# Fitting a minibinder to an exposed strand of an ATP-grasp protein

An exposed strand edge poses a double chemical problem: its backbone needs hydrogen-bond partners, while nearby hydrophobic side chains need cover without leaving polar groups stranded. Here the edge belonged to an ATP-grasp domain-containing protein from Chloroflexota, and the partner was a 66-residue minibinder. All structures were predicted, and every change in binding was computed from them rather than measured.

Target: MNAWRVGLIYNMKKNVHVEPDAPTDALAEYDSVETVEALQEALEAGGNNVIRLEANETLLDSVRRIAPDICFNIAEGLRGDARESHVPAILEMLDIPYTASKVLGHAISLDKAATKRIWRDSGLPTAPFQVFHYGDEPLDPSLAFPLFVKPVHEGTGMGINSDSVTYDEAELRQQVQWVLKTYRQPALVESYLPGREFTVGLIGNRFLPGERSRNGLYDDRGYHLFPVLEIDANQGVGGGLYNVDAKSTVPGELGSPLYFCPADIPASLETELKELSVAAFEAIDALDVSRVDFRLGEDGRPYLIEINTLPGLNPVVSDICIMAHAEGMEYSRLINEILLLAAERYTREGKNLLVAPMVYQLPLREEVPVPRGKTNKWGRT

Starting binder: SEPRVEVIRAFDGELIVIRVYLKDSIVVIEPSPDISEERLEDVVERIDEVKRDPNAREKIAEIVRS

Computed backbone of the complex, before any changes:
Amino acid sequence: MNAWRVGLIYNMKKNVHVEPDAPTDALAEYDSVETVEALQEALEAGGNNVIRLEANETLLDSVRRIAPDICFNIAEGLRGDARESHVPAILEMLDIPYTASKVLGHAISLDKAATKRIWRDSGLPTAPFQVFHYGDEPLDPSLAFPLFVKPVHEGTGMGINSDSVTYDEAELRQQVQWVLKTYRQPALVESYLPGREFTVGLIGNRFLPGERSRNGLYDDRGYHLFPVLEIDANQGVGGGLYNVDAKSTVPGELGSPLYFCPADIPASLETELKELSVAAFEAIDALDVSRVDFRLGEDGRPYLIEINTLPGLNPVVSDICIMAHAEGMEYSRLINEILLLAAERYTREGKNLLVAPMVYQLPLREEVPVPRGKTNKWGRT
Amino acid sequence: SEPRVEVIRAFDGELIVIRVYLKDSIVVIEPSPDISEERLEDVVERIDEVKRDPNAREKIAEIVRS
């Protein structure tokens, strides 16, 4: 018996209108047909009936007509400084459950300055910063060069180029003006963090007192922290700062960063990164799934960079999927756990989600005795 | 798990991923999609030769930088 009619909501890369003066990385965050197909297959393997719903101006009418039991939302939105909240807002107006963070969590996480203010207020480590709206604001004298410049409301790696690290006020003002003009949004200026870069994926929600993991996946708090992934962007000659376009920067060469998972780090640093990830997630009231980015400072300590409340879910290249794979979690299990986390939240809130998809209806070949190593994934078929 | 090297082609060849399974970890490399088949095969073979090395991560990074 299928448990739910699941609305899979997404923005398709090939269907997005790009303005003539848009940045070269304007479509970098949108999903491919392959990602949408992989998600549908995973959700169907969990026993669900999946309906694809493209997140364009017709979504309100289409989702109302289809009336899904719950939506799996991966849509990052088209325009606006809170564009990741457009789909959640529509679904909340229609009283339809959905995965991942709600309106406020997505909006805060998309605004890097707002996120950093909340983290700073919570005592969490994040680099000192200043926001520029016009470019002629007096530079805060407490900020010491080198300073890093990026747009406030873009996803990971967006709006970053070789000039993003600035060494004097003239370079800073030039880069700030470039961001303001090109991205038409404020520029975030922060102390440059020269050290190693890590990301931590997590799924879960804080347990109420007395709750515990029904399937053994979640810790006593209600979270599953994946193995830490390191991004080594220093593979190329000339500084190792890769942006979203780095994958095609050097024709004919291997000009991409290396990704290592688990990162080769002391256990104490691994624990610290994971604990900071939970704190960062909770500080903005994120839900179900996120990926939290870090860099080490000159002091060797981890600093929070950003949190992604709609992390990419491509089974081959997306960071959280690499992390899940490294610990032996099958892609379909990851996807169905995210759906179940949302369904459980709404059930606690009184929604009638009486039949949850059965993760254990996934192919029986992986009734995974938990080996000391990994369970092999589905073969090529 | 057994060390191995996989080449994954997606999006009708517009995305190429080299996934390297080491003893305790995974290394992921995304070469330029216009990499020649000859260059790709050479890189994969060189990675395959070092996948069991205790210093495989560093050796793979050297191969990628070449």
């Amino acid at each position: 018996m299928n448990a739910w009619r699941v609305g899979l909501i997404y923005n398709m890369k090939k269907n997005v209108h790009v303005e003539p003066d848009a940045p070269t990385d304007a479509l970098a965050e949108y999903d491919s047909v392959e990602t949408v197909e992989a998600l549908q297959e995973a959700l169907e393997a969990g026993g669900n009936n999946v309906i694809r719903l493209e997140a364009n101006e017709t979504l309100l009418d289409s989702v109302r007509r289809i009336a899904p039991d719950i939506c799996f939302n991966i849509a990052e939105g088209l325009r606006g400084d809170a564009r990741e909240s457009h789909v959640p807002a529509i679904l909340e107006m229609l009283d339809i459950p959905y995965t991942a963070s709600k309106v406020l969590g997505h909006a805060i996480s998309l605004d890097k300055a707002a996120t950093k203010r909340i983290w700073r207020d919570s005592g969490l480590p994040t680099a000192p910063f200043q926001v520029f709206h016009y470019g002629d604001e007096p530079l805060d004298p407490s900020l010491a060069f080198p300073l890093f410049v990026k747009p406030v409301h873009e996803g990971t790696g967006m709006g970053i180029n070789s000039d993003s690290v600035t060494y004097d006020e003239a370079e800073l003002r030039q880069q700030v003006q470039w961001v303001l003009k090109t991205y038409r949004q404020p520029a975030l200026v922060e102390s440059y963090l020269p050290g190693r870069e890590f990301t931590v994926g997590l799924i879960g929600n804080r347990f109420l007192p007395g709750e515990r993991s029904r399937n053994g996946l979640y810790d006593d708090r209600g979270y599953h922290l994946f193995p830490v992934l390191e991004i080594d962007a220093n593979q190329g000659v000339g500084g190792g700062l890769y942006n979203v376009d780095a994958k095609s920067t050097v024709p004919g060469e291997l000009g991409s960063p290396l990704y290592f998972c688990p990162a080769d780090i002391p256990a104490s640093l691994e624990t610290e990164l994971k604990e900071l990830s939970v704190a960062a997630f909770e500080a903005i009231d994120a839900l179900d799934v996120s990926r939290v980015d870090f860099r080490l400072g000159e002091d060797g300590r981890p600093y929070l960079i950003e949190i992604n409340t709609l992390p990419g879910l491509n089974p081959v290249v997306s960071d959280i999927c690499i992390m899940a794979h490294a610990e032996g979690m099958e892609y379909s299990r990851l996807i169905n756990e995210i759906l179940l986390l949302a369904a459980e939240r709404y059930t606690r809130e009184g929604k009638n989600l009486l039949v949850a998809p059965m993760v254990y209806q996934l192919p029986l070949r992986e009734e995974v005795p938990v080996p000391r190593g990994k369970t092999n994934k589905w073969g090529r078929t | 798990s057994e060390p191995r090297v996989e080449v994954i082609r997606a999006f009708d060849g517009e995305l190429i991923v080299i996934r390297v399974y080491l003893k305790d970890s995974i290394v992921v490399i995304e070469p330029s999609p216009d990499i020649s088949e000859e260059r790709l095969e050479d890189v994969v073979e060189r990675i395959d030769e070092v996948k069991r090395d205790p210093n495989a991560r560093e050796k793979i990074a050297e191969i990628v930088r070449s």

The binder's third strand paired with target Tyr259 and Cys261. Each mutant was made from the incumbent, the best design up to that point. Below, three-digit residue numbers belong to the target, and lower ones to the binder unless marked otherwise.

## The third strand and second helix

Glu30 to Phe, in the third strand, scored above the starting design. The glutamate had touched target Val317 and made a backbone hydrogen bond with Ser256. Phenylalanine gave up that bond, kept Val317 and reached Lys247 and Tyr259, suggesting that this largely nonpolar patch suited a ring better than a carboxylate. This mutant became the incumbent.

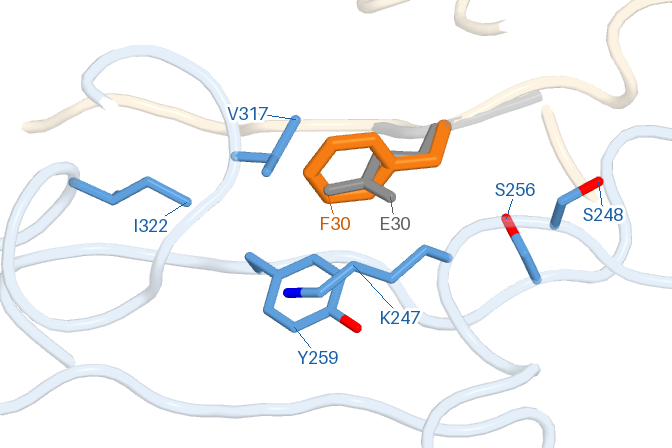
Glu30 to Phe near target Lys247, Tyr259 and Val317, with the old side chain gray, the new one orange and target residues blue. Here and below, any dashes link polar atoms that lie close in one sampled model; the text follows the consensus of the predictions, so the two can differ.

Val27 to Glu, Arg57 to Ser and Ala61 to Phe together scored far below the incumbent. In the second helix, Ser57 lost arginine's salt bridge to target Glu230 and most of its contact with Phe260. Glu27 set a charge against that same ring, Phe61 met Asn234, and the binder shifted. Any of these could have contributed.

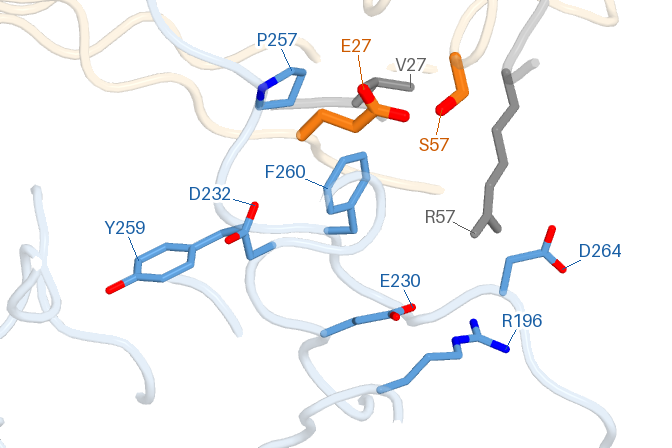
Arg57 to Ser and Val27 to Glu, with target Arg196, Glu230 and Phe260.

A mutant combining Arg57 to Tyr, Ala61 to Val and Arg65 to Tyr was predicted to impair binding severely. It could not be placed reliably on the target. The arginines had formed salt bridges with Glu230 and Asp232, respectively, so lost charge pairing was a plausible cause.

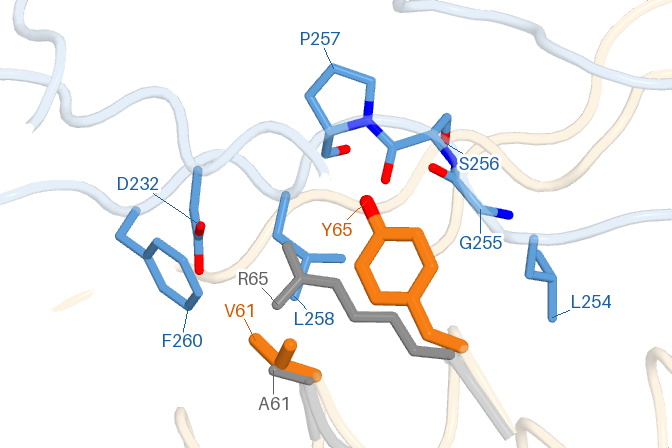
Arg65 to Tyr and Ala61 to Val, laid onto the incumbent's pose near target Asp232, Leu258 and Phe260.

Val17 to Arg with Val64 to Leu also underperformed badly in silico, leaving the binding geometry uncertain. Val17, in the second strand, had rested on target Val316, and Val64, in the second helix, on Leu254 and Leu258. A long, charged arginine at a hydrophobic contact seemed the likelier culprit, though it was not tested alone.

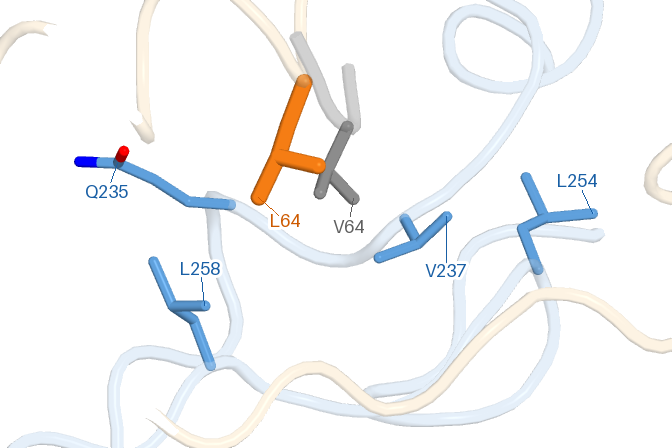
Val64 to Leu beside target Leu254 and Leu258.

Phe30 to Tyr, Ile35 to Glu and Arg65 to Phe scored about level with the incumbent and were not kept. Tyr30 retained target Tyr259, lost Lys247 and hydrogen-bonded to the Val317 backbone. Loop residue 35 still touched Leu254, while Phe65 traded the Asp232 salt bridge for packing along Asp232 to Asn234. Gains and losses may have cancelled.

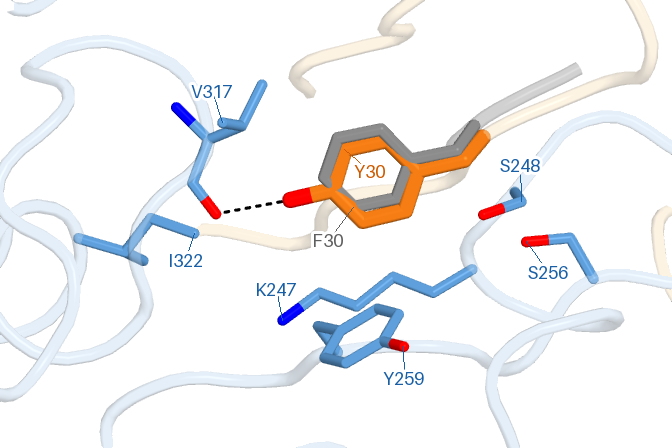
Phe30 to Tyr among target Lys247, Tyr259 and Val317.

Pairing Ile29 to Val with Arg57 to Pro was expected to reduce affinity sharply. The new residues still met target Leu258 and Phe260, respectively, but the Glu230 salt bridge vanished and the binder moved. Proline, lacking a backbone NH, may also have disturbed the second helix.

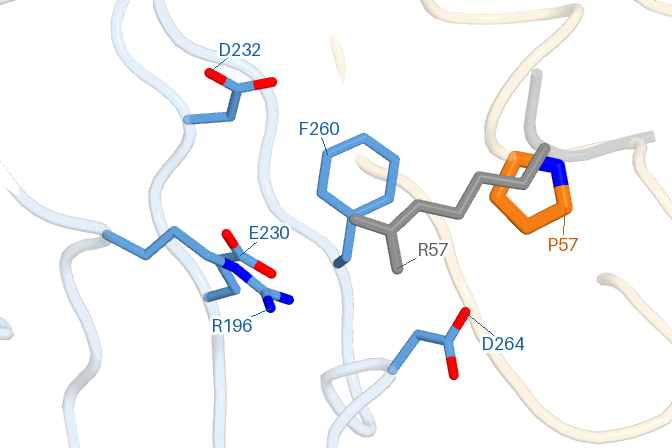
Arg57 to Pro near target Glu230 and Phe260.

Asp24 to Leu, Val27 to Trp and Ile29 to Leu scored below the incumbent. Loop residue 24 still only grazed target Pro262, Leu29 stayed on Leu258, and Trp27 spanned Leu258 and Phe260. Elsewhere, Arg65 lost its bonds to Asp232, perhaps outweighing the added packing.

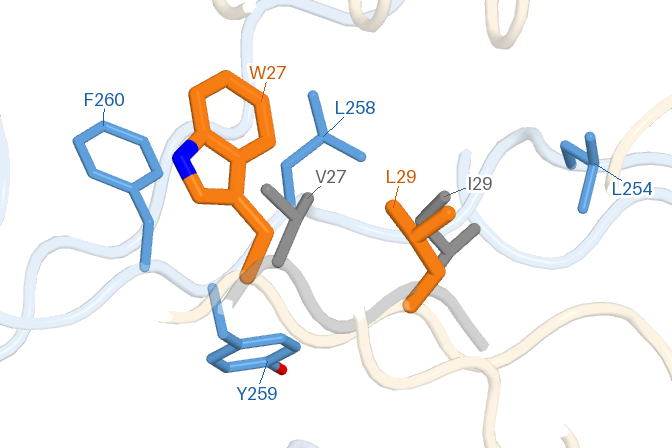
Val27 to Trp and Ile29 to Leu, with target Leu258 and Phe260.

Ile26 to Leu alone left predicted binding essentially unchanged, so the incumbent stood. Both isomers touched target Ala326 and paired with Cys261 through the backbone, which probably explained the tolerance.

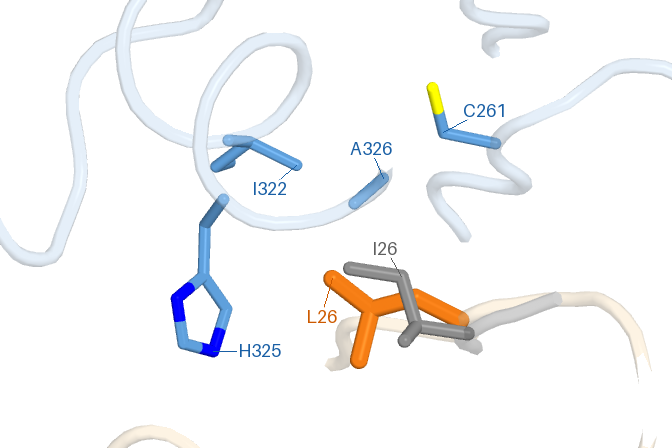
Ile26 to Leu beside target Cys261 and Ala326.

## The flanking loops and neighbouring side chains

Arg39 to Leu with Ala61 to Leu scored far below the incumbent. Position 39, in the first helix, lost its faint contact with target Leu254, while Leu61 pressed against Leu258 and Phe260. The binder shifted, and its loop residues Ser32 and Asp34 lost hydrogen bonds to Glu253 and Gly252. Bulk at 61 may have levered that loop away.

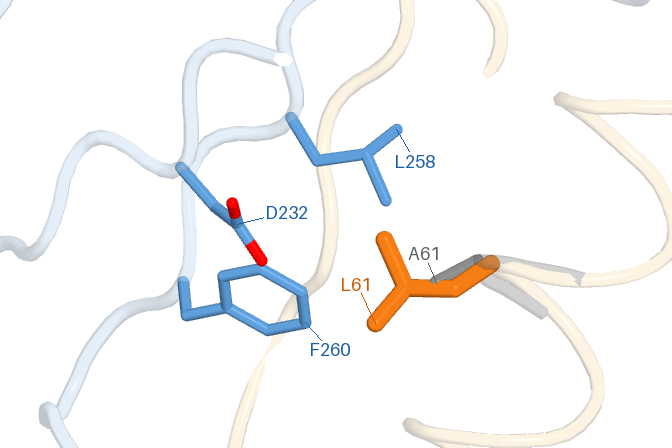
Ala61 to Leu near target Leu258 and Phe260.

Phe11 to Asn, Tyr21 to Ile and Val64 to Leu were predicted to impair binding. Loop residue 11 exchanged packing on the target's Ser32 and Glu34 for a backbone hydrogen bond to that glutamate. Ile21, in the second strand, could not replace tyrosine's hydrogen bond to His325, and Leu64 kept Leu254 but lost Leu258. The cost could not be assigned to one mutation.

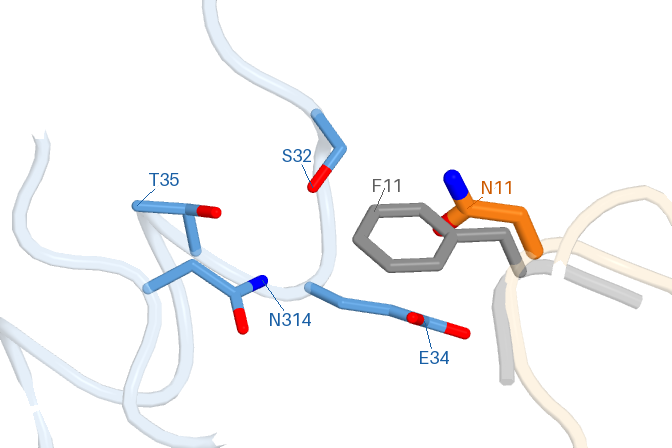
Phe11 to Asn beside the target's Ser32, Glu34 and Asn314.

The mutant carrying Asp24 to Trp and Asp34 to Ala underperformed heavily in silico. Trp24 reached target Phe260, but Ala34 let go of Pro251 and Gly252. The binder moved and Ile26 lost its backbone pairing with Cys261, a loss that new aromatic contact probably could not repay.

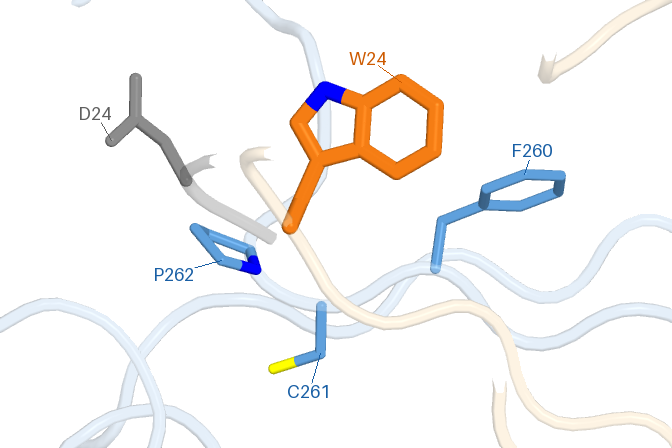
Asp24 to Trp near target Phe260, Cys261 and Pro262.

## The paired strand and its surroundings

Val27 to Ala with Pro31 to Ala outperformed the incumbent in silico and replaced it. The alanines kept the existing contacts with target Phe260 and Leu254, so local packing did not explain the gain. Elsewhere, Val7 reached Trp378 and Phe11 added Asn314 and Val317. Smaller side chains, or release of proline's backbone constraint, may have let the sheet settle.

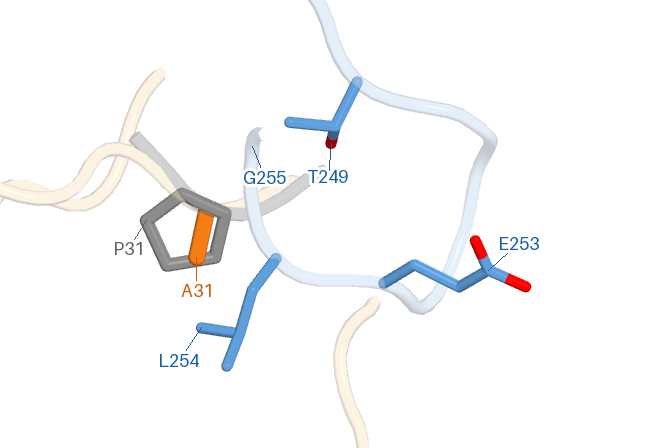
Pro31 to Ala beside target Glu253, Leu254 and Gly255.

Phe11 to Leu, Ile26 to Leu and Val64 to Lys were expected to enhance affinity, and all were carried forward. Leu11 kept only target Val317, while Leu26 held Cys261 and Ala326 but lost Ile322. Lys64 preserved packing on Leu254 and Leu258 and added hydrogen bonds to the Gly255 and Ser256 backbone. Lysine's hydrocarbon stem and amine tip offered a reasonable explanation, although no mutant isolated it.

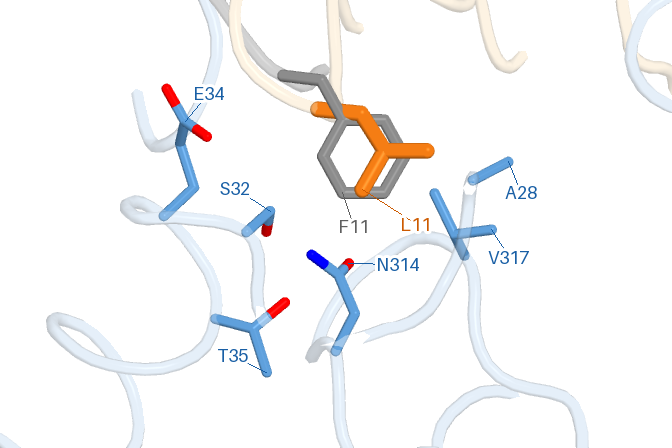
Phe11 to Leu near the target's Glu34, Asn314 and Val317.

Val28 to Pro, Phe30 to Tyr and Lys64 to Ala scored far below the new incumbent, and no dependable arrangement of the complex emerged. Val28 had paired with the backbone of target Tyr259, which proline would probably disrupt, and alanine lacked lysine's reach and amine. Tyr30, tolerated in an earlier combination, was less suspect.

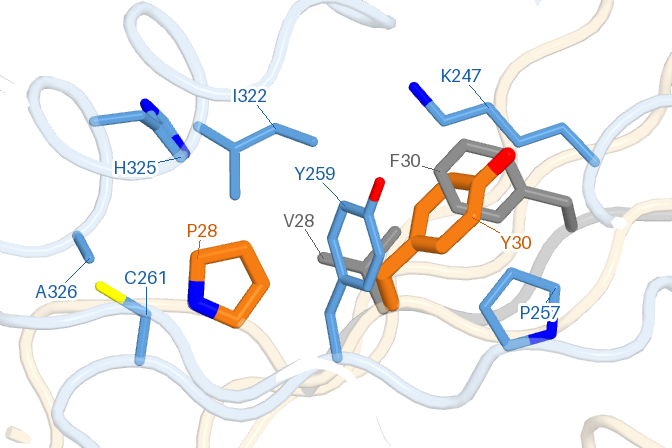
Phe30 to Tyr and Val28 to Pro, laid onto the incumbent's pose near target Lys247, Tyr259 and Cys261.

## The whole interface

The best design carried Leu11, Leu26, Ala27, Phe30, Ala31 and Lys64. It scored far above the start, with a confidently predicted interface.

Final binder: SEPRVEVIRALDGELIVIRVYLKDSLAVIFASPDISEERLEDVVERIDEVKRDPNAREKIAEIKRS

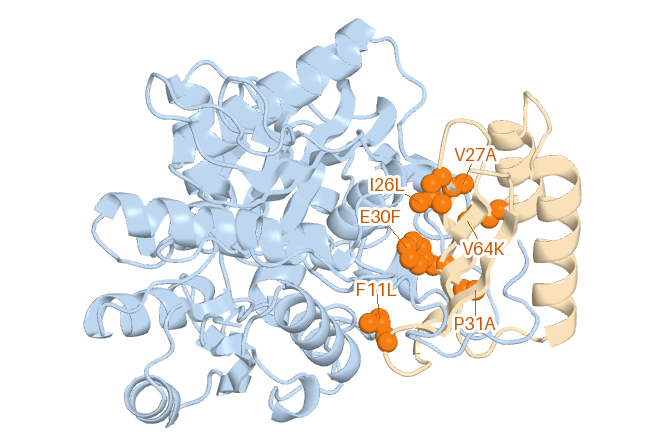
The final complex, with the target pale blue, the binder pale orange and side chains that differ from the start as orange spheres.

The predictions favored an intact third strand, with aliphatic residues at binder positions 26 and 28 pairing through their backbones with target Cys261 and Tyr259. An aromatic ring at 30 had the clearest support. Evidence from combined mutations favored small residues at 27 and 31, lysine at 64, arginine at 57 facing Glu230, hydrophobic side chains at 11 and 17, and tyrosine at 21 for His325. Combinations that put proline at 28 or 57, enlarged 27 or 61, charged 17, or stripped loop contacts from 34 all fared worse in the predictions, making them the ones to avoid.